User: What surface of the DUF1376 domain-containing protein does this minibinder cover?

Target: MMAARRHLAPVETGGLPDYPISSEDRLDSHFFVQWNLKRWRKSEFRQLAEPEVGWYGFLLICEAHDETPVGTLPTDERLLAKALGITVDRWHQLCEREMTPLHGWSRVRCDNGEIRLAHPVVTEVAVEALASSRRNRAEAEQRRRNKRLKDLREMIEKRIGAGQLLRAPQFLDRFDDWLAERYPETQRREGFIRQALDEFSAEAAQ

Starting binder: SLAELLREAAENGVPISAEEFGEAFIEWQEDDDEDEDDEEALDIVINIFMDKNGNVHVALDEDAEEFEEYLEEAAQ

This is the structural model for those sequences.
Amino acid sequence: MMAARRHLAPVETGGLPDYPISSEDRLDSHFFVQWNLKRWRKSEFRQLAEPEVGWYGFLLICEAHDETPVGTLPTDERLLAKALGITVDRWHQLCEREMTPLHGWSRVRCDNGEIRLAHPVVTEVAVEALASSRRNRAEAEQRRRNKRLKDLREMIEKRIGAGQLLRAPQFLDRFDDWLAERYPETQRREGFIRQALDEFSAEAAQ
Amino acid sequence: SLAELLREAAENGVPISAEEFGEAFIEWQEDDDEDEDDEEALDIVINIFMDKNGNVHVALDEDAEEFEEYLEEAAQ
Repeated sequence: MMAARRHLAPVETGGLPDYPISSEDRLDSHFFVQWNLKRWRKSEFRQLAEPEVGWYGFLLICEAHDETPVGTLPTDERLLAKALGITVDRWHQLCEREMTPLHGWSRVRCDNGEIRLAHPVVTEVAVEALASSRRNRAEAEQRRRNKRLKDLREMIEKRIGAGQLLRAPQFLDRFDDWLAERYPETQRREGFIRQALDEFSAEAAQ
Repeated sequence: SLAELLREAAENGVPISAEEFGEAFIEWQEDDDEDEDDEEALDIVINIFMDKNGNVHVALDEDAEEFEEYLEEAAQ
């Protein structure tokens, strides 16, 4: 007799570990997975799993990087089967193996309140990928800022003829920040910058 | 071998279908030969992106920066 009351030993959700990556942190759509073939070949999972199970385990690792939070998988078998491109019946067959595609995955509580699956190695990789992406984005933004300031300097000096304003320390940086905050979507054409200089100077006199 | 397939795909800049990659992966997983020469061939890191059209894009780790730029442009 199967206990109709699976509630006799309900799944304890209050004791689940918290997942460390926020659901608001995302990898860009162009994220790629670094795969160390030697590490994989020597892993216990690869050595013990049936070949097809190993394949689907690998596919789930790849899928997790496109999930929210990054590095997690849904617990719903229908979503897992869909992610792998297989039927739910086929998924059940894979899960009947001694070593399954979910080997090493366990339930966690995410910051959006959802219970999902996480794997410690996948989480470690995701944390590093997010940190690297943030560093690369910051560097790109700095390069864009430097170019923007150079173009603005040339506009003020060469086209508007107000280069003496640039003798004040940090005038260009302050003006650029003010423009970005107040007019974030306005093209910085000469006529606009002339008006903006007047407006900025009037506010600074206050 | 899978390593040779991935290396050739990375060098040629040609994606592999998910089906072709999966078949090669499974065959590689079935290969139980422990060959010391294979260990040297496996001492590589491959960067893999599986797109939503069923294509697998690969690059060697030494080309990772160019691969990131390629993928960023493709996502525009």

Reply: It covers an exposed strand and the neighbouring helices. The binder's strand pairs with target V33 and W35, its second helix lies against target W35, W40, W55 and F58, and its third covers target H30 and F32. An acidic binder loop meets target K38, R41, K42 and R46. All structures and outcomes here are computed, not measured. A mutant becomes the parent sequence only if predicted to be better.

User: How does D31E/E68D alter the way the binder recognises the target?

Reply: Predicted recognition is essentially unchanged. Loop residue E31 keeps the backbone hydrogen bonds to target R41 and R46, while the shorter D68 only grazes target F32.

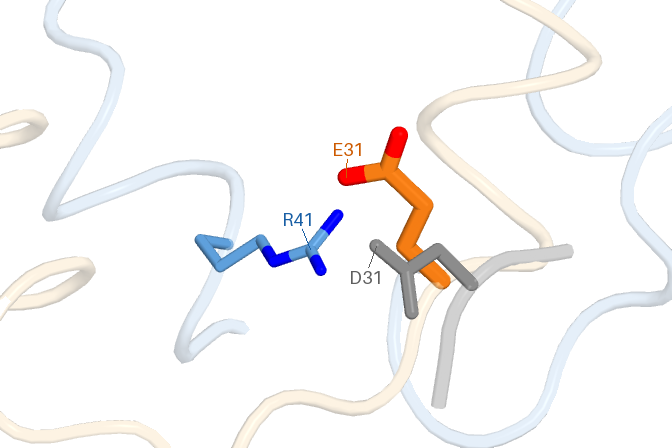
Binder D31E beside target R41, with the old side chain gray, the new one orange and the target blue. Here and below, any dashes link polar atoms that lie close in one sampled model; the text follows the consensus of the predictions, so the two can differ.

User: What happens to binding with F25R/E39L?

Reply: Predicted binding deteriorates sharply, and no reliable pose emerges. Binder F25 normally sits among the target's aromatic rings, and E39 forms salt bridges with target K38 and K42. Burying a charge or removing those bridges could be responsible.

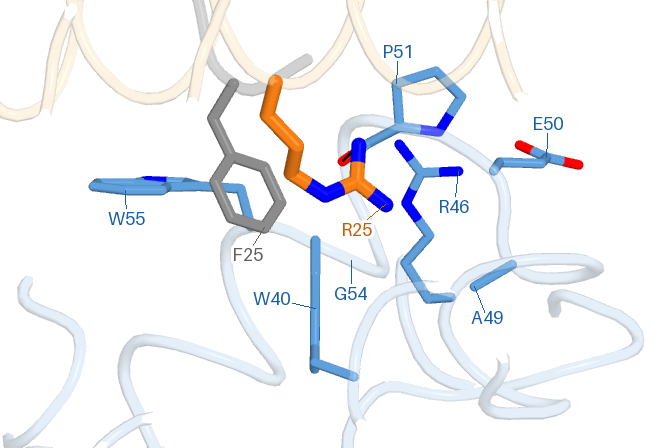
Binder F25R with target W40, G54 and W55.

User: Does Q29Y/E72D show enhanced affinity over the parent sequence?

Reply: No, predicted affinity is diminished, and the binder's placement is uncertain. Tyrosine may not fit where Q29 hydrogen-bonds to target W40 and R46, though shortening E72, which touches target H30, could also matter.

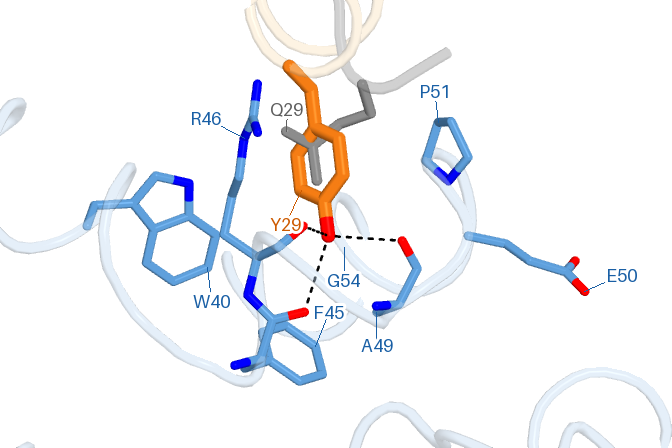
Binder Q29Y with target W40, R46 and P51.

User: How does V45T/N47L alter recognition?

Reply: Predicted recognition improves, making this the parent sequence. On the binder's strand, T45 keeps valine's contact with target Q34 and adds a hydrogen bond to target N36. L47 extends its position's packing from target F32 to Q34. Either the hydroxyl or the added hydrophobic surface may help.

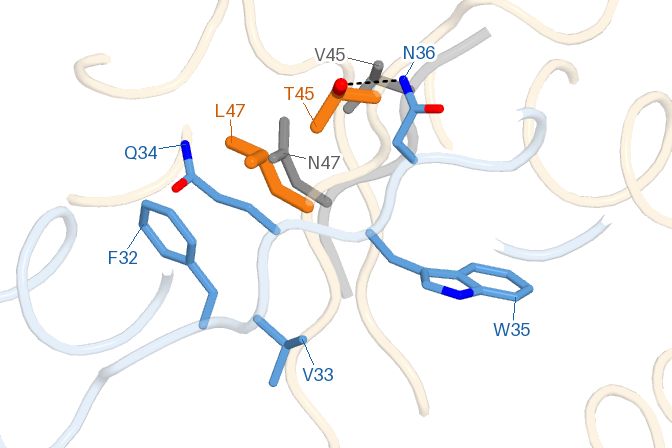
Binder V45T/N47L with target F32, Q34 and N36.

User: What happens to binding with W28I/M50I?

Reply: Modelled binding falls steeply, with no dependable pose. In the parent sequence, W28 spans target W35, L37, W40 and R41, while M50 reaches target F58 and L59. Short, branched isoleucines probably cannot cover the same ground.

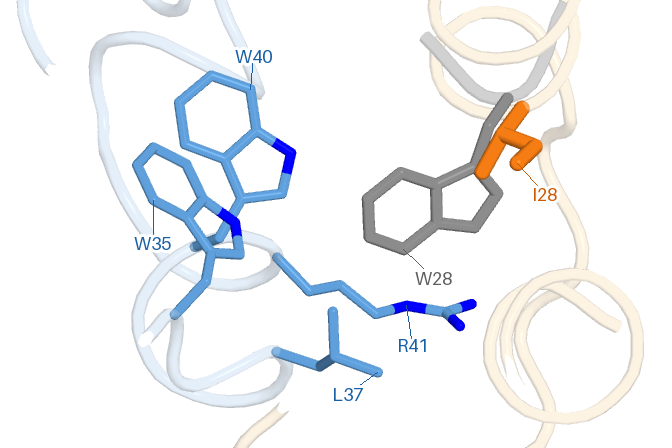
Binder W28I with target W35, L37, W40 and R41.

User: Does F25L/M50L enhance affinity?

Reply: No, predicted affinity is greatly diminished, and the binding arrangement is unresolved. Both replacements remain hydrophobic, suggesting that the surface around target F58 also demands a particular size or shape.

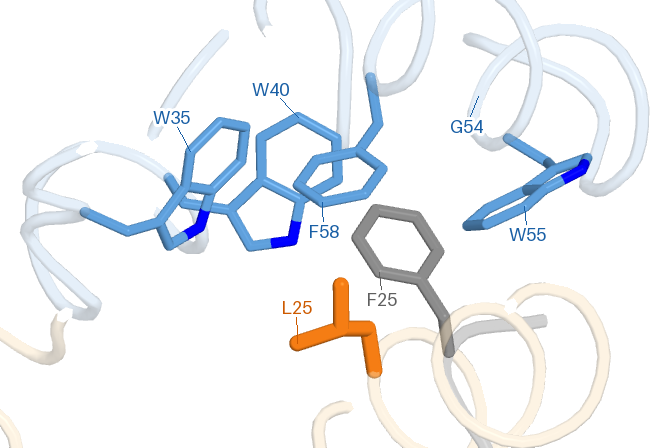
Binder F25L with target W35, W40, W55 and F58.

User: How does E30A/I46V alter recognition?

Reply: Computed recognition improves, and both replacements join the parent sequence. A30 still touches target P51, now without a charge. V46 retains backbone pairing with target W35 and shifts its packing from target L37 to W35. That may seat the strand better, but neither replacement is isolated.

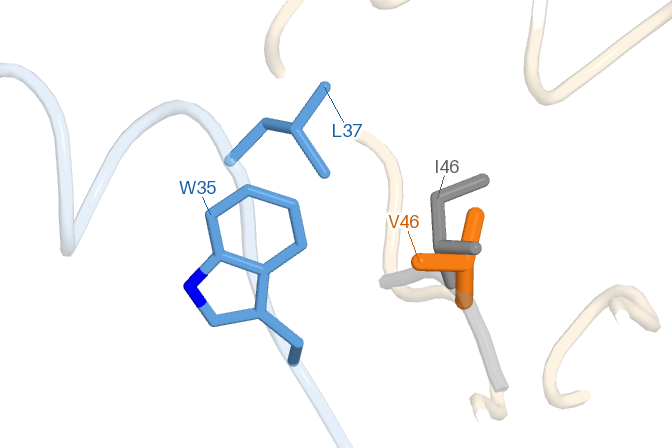
Binder I46V with target W35 and L37.

User: What happens when the binder carries D32G/L42I?

Reply: Binding is predicted to stay level. In the loop, I42 preserves leucine's backbone bond to target K38 and packing against K38 and R41. G32 gains a backbone bond to target R41, while binder D31 loses one to target R46.

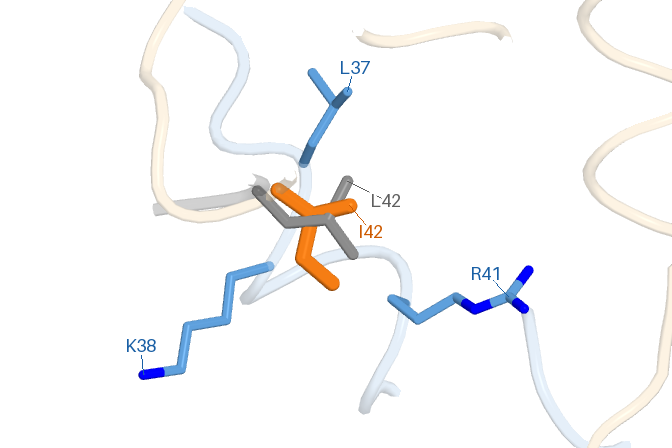
Binder L42I with target L37, K38 and R41.

User: Does I48E/E72L enhance affinity?

Reply: No, predicted affinity drops sharply. Strand position 48 loses both backbone pairing with target V33 and packing against target W35, plausibly because a carboxylate suits this nonpolar site poorly. L72 contacts target H30 and R137 without compensating.

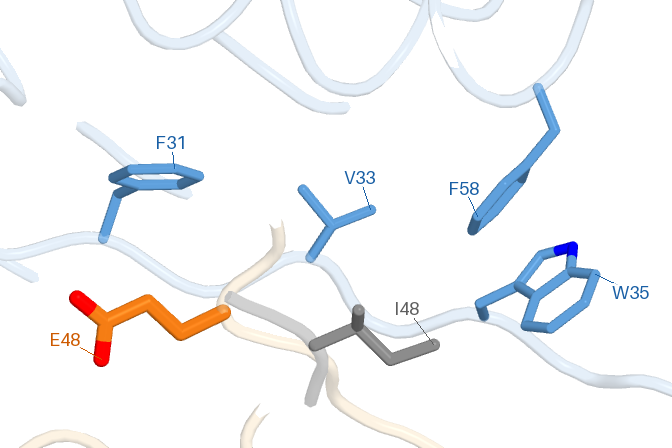
Binder I48E with target V33, W35 and F58.

User: How does I44H/M50Y alter recognition?

Reply: Modelled recognition worsens. Y50 keeps methionine's contacts with target L59 and C62, but H44 loses backbone bonds to target N36 and L37, along with packing on L37. This suggests trouble just before the binder's strand, without clearing Y50.

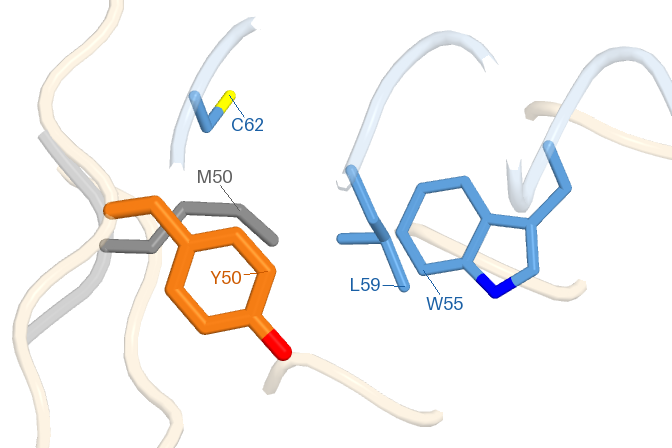
Binder M50Y with target W55, L59 and C62.

User: What happens to binding with F21L/F67K?

Reply: Predicted binding deteriorates greatly. In the second helix, L21 still reaches target W55 but loses F58. In the third, K67 gives up target F32. Both sites lose contact between aromatic rings, a likely cost.

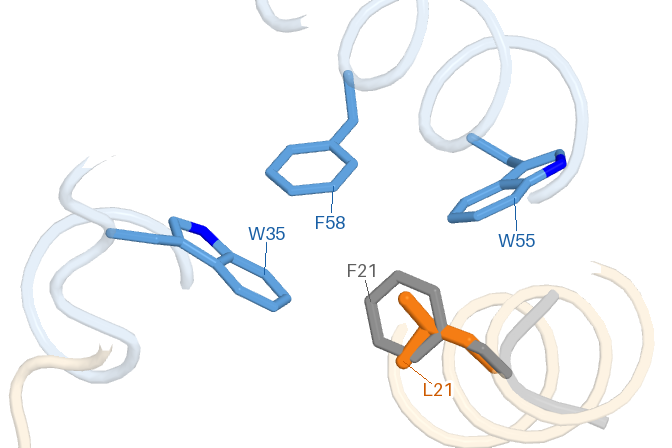
Binder F21L with target W35, W55 and F58.

User: Does A18W/Q29V enhance affinity?

Reply: No, expected affinity is much lower. Alanine at 18 brushes target W55, whereas the bulky tryptophan finds no stable contact. V29 keeps the backbone bond to target R46 but loses packing there and all contact with target W40, perhaps for lack of reach.

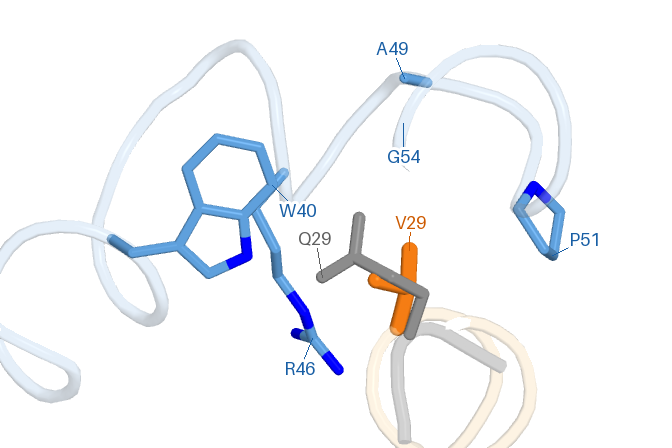
Binder Q29V with target W40, R46 and P51.

User: How does L47D/F67D alter recognition?

Reply: Predicted recognition worsens severely. D47 retains target F32 but loses Q34, and D67 loses target F32. Carboxylates seem poor substitutes for the hydrophobic cover around that ring.

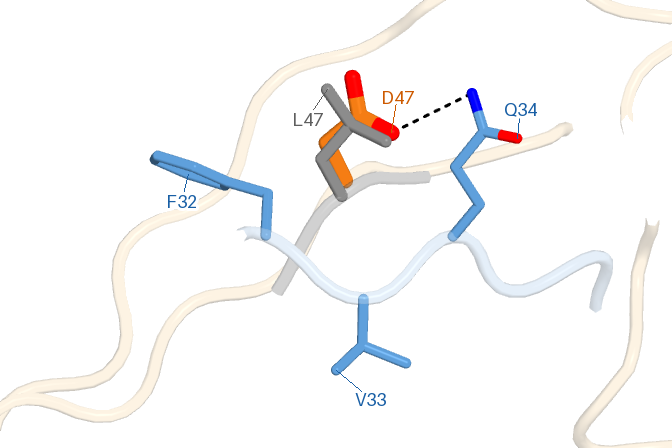
Binder L47D with target F32, V33 and Q34.

User: What happens to binding with F25Y/L42Q?

Reply: Binding is expected to deteriorate. Y25 gains a hydrogen bond to target W40 while binder Q29 loses its own, so the hydroxyl may simply displace an existing partner. Q42 keeps its backbone bond but stops packing against target K38 and R41.

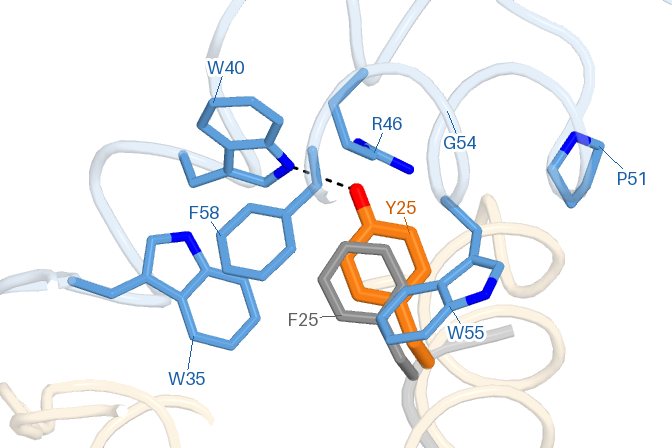
Binder F25Y with target W35, W40, W55 and F58.

User: Does A18Y/G22R enhance affinity?

Reply: Yes, predicted affinity is enhanced, and this becomes the parent sequence. Alanine and glycine, a helical turn apart, scarcely reach target W55, whereas Y18 and R22 both rest against it. Fuller coverage of the ring may help, as may replacing a flexible glycine within a helix.

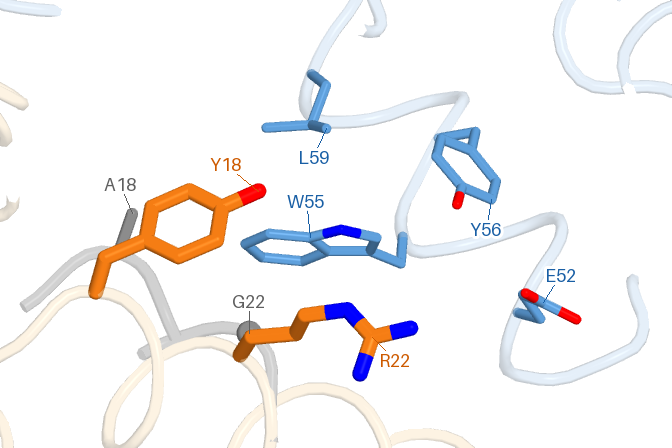
Binder A18Y/G22R with target E52, W55 and L59.

User: How does Y18K/D31S alter recognition?

Reply: Computed recognition is about the same. K18 maintains contact with target W55 and adds L59, so a ring seems unnecessary there. S31 keeps the backbone bond to target R41. Binder R22 gains a salt bridge with target E52, while binder D32 loses one with target R46.

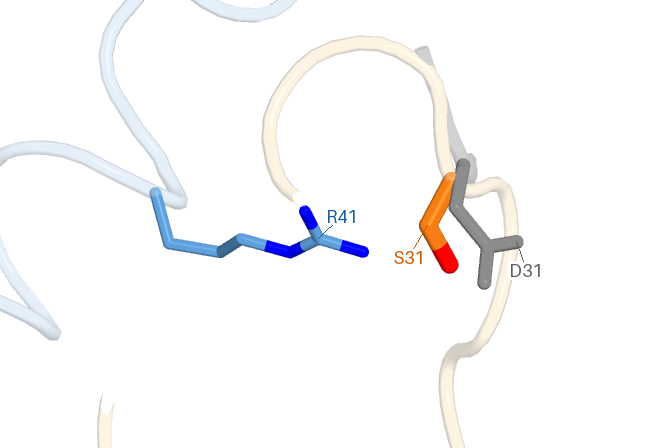
Binder D31S with target R41.

User: What happens to binding with Q29M/L42W?

Reply: Predicted binding stays roughly level. M29 gives up glutamine's hydrogen bonds but lies against target R46 and P51, suggesting that a long, flexible side chain can suffice. W42 keeps the backbone bond to target K38 and contact with R41, trading packing on K38 for L37.

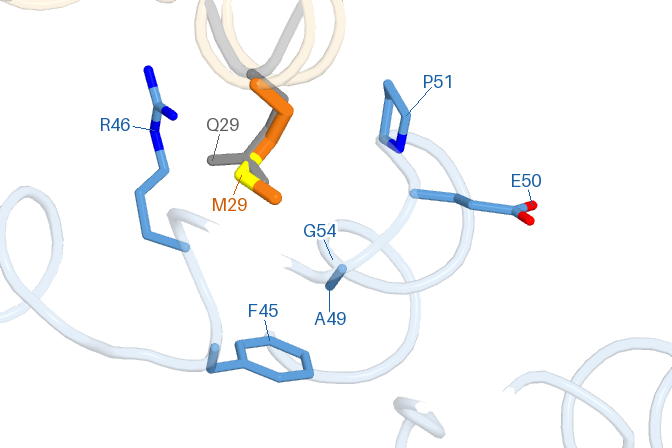
Binder Q29M with target R46 and P51, the old binder overlaid on the new pose.

User: Which design is best overall?

Reply: The one carrying A18Y/G22R/E30A/V45T/I46V/N47L. It is predicted to be far better than the start, with a confidently modelled interface.

Final binder: SLAELLREAAENGVPISYEEFREAFIEWQADDDEDEDDEEALDITVLIFMDKNGNVHVALDEDAEEFEEYLEEAAQ

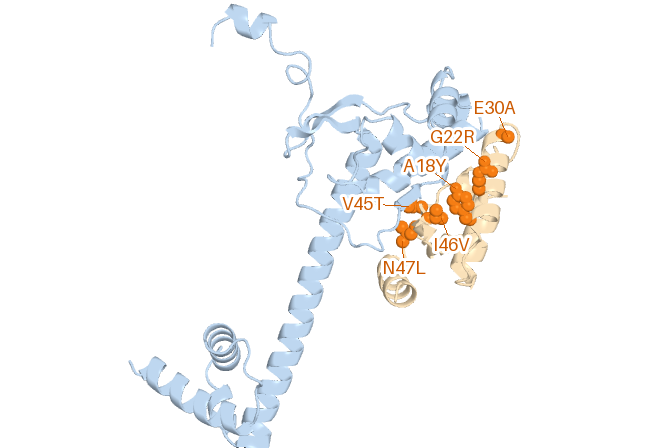
The final complex, with the target pale blue, the binder pale orange and side chains that differ from the start as orange spheres.

User: What does this target want from a binder?

Reply: Because replacements come in pairs, individual preferences are inferences. The predictions favor aromatic F21, F25 and W28 against the target's W35, W40, W55 and F58 patch, flexible M50 near target L59, and side chains at 18 and 22 that reach target W55. Binder position 29 seems to need a long, slender residue such as glutamine or methionine.

Along the target's strand, they favor intact backbone pairing through nonpolar I44, V46 and I48, with T45 offering a hydroxyl to target N36, and L47 and F67 covering target F32. Binder position 30 accepts alanine, loop positions 31 and 32 tolerate change, and 42 accepts several hydrophobic shapes. The predictions argue against shrinking the central aromatics, adding a hydroxyl at 25, or placing charges at binder positions 25, 47, 48 and 67.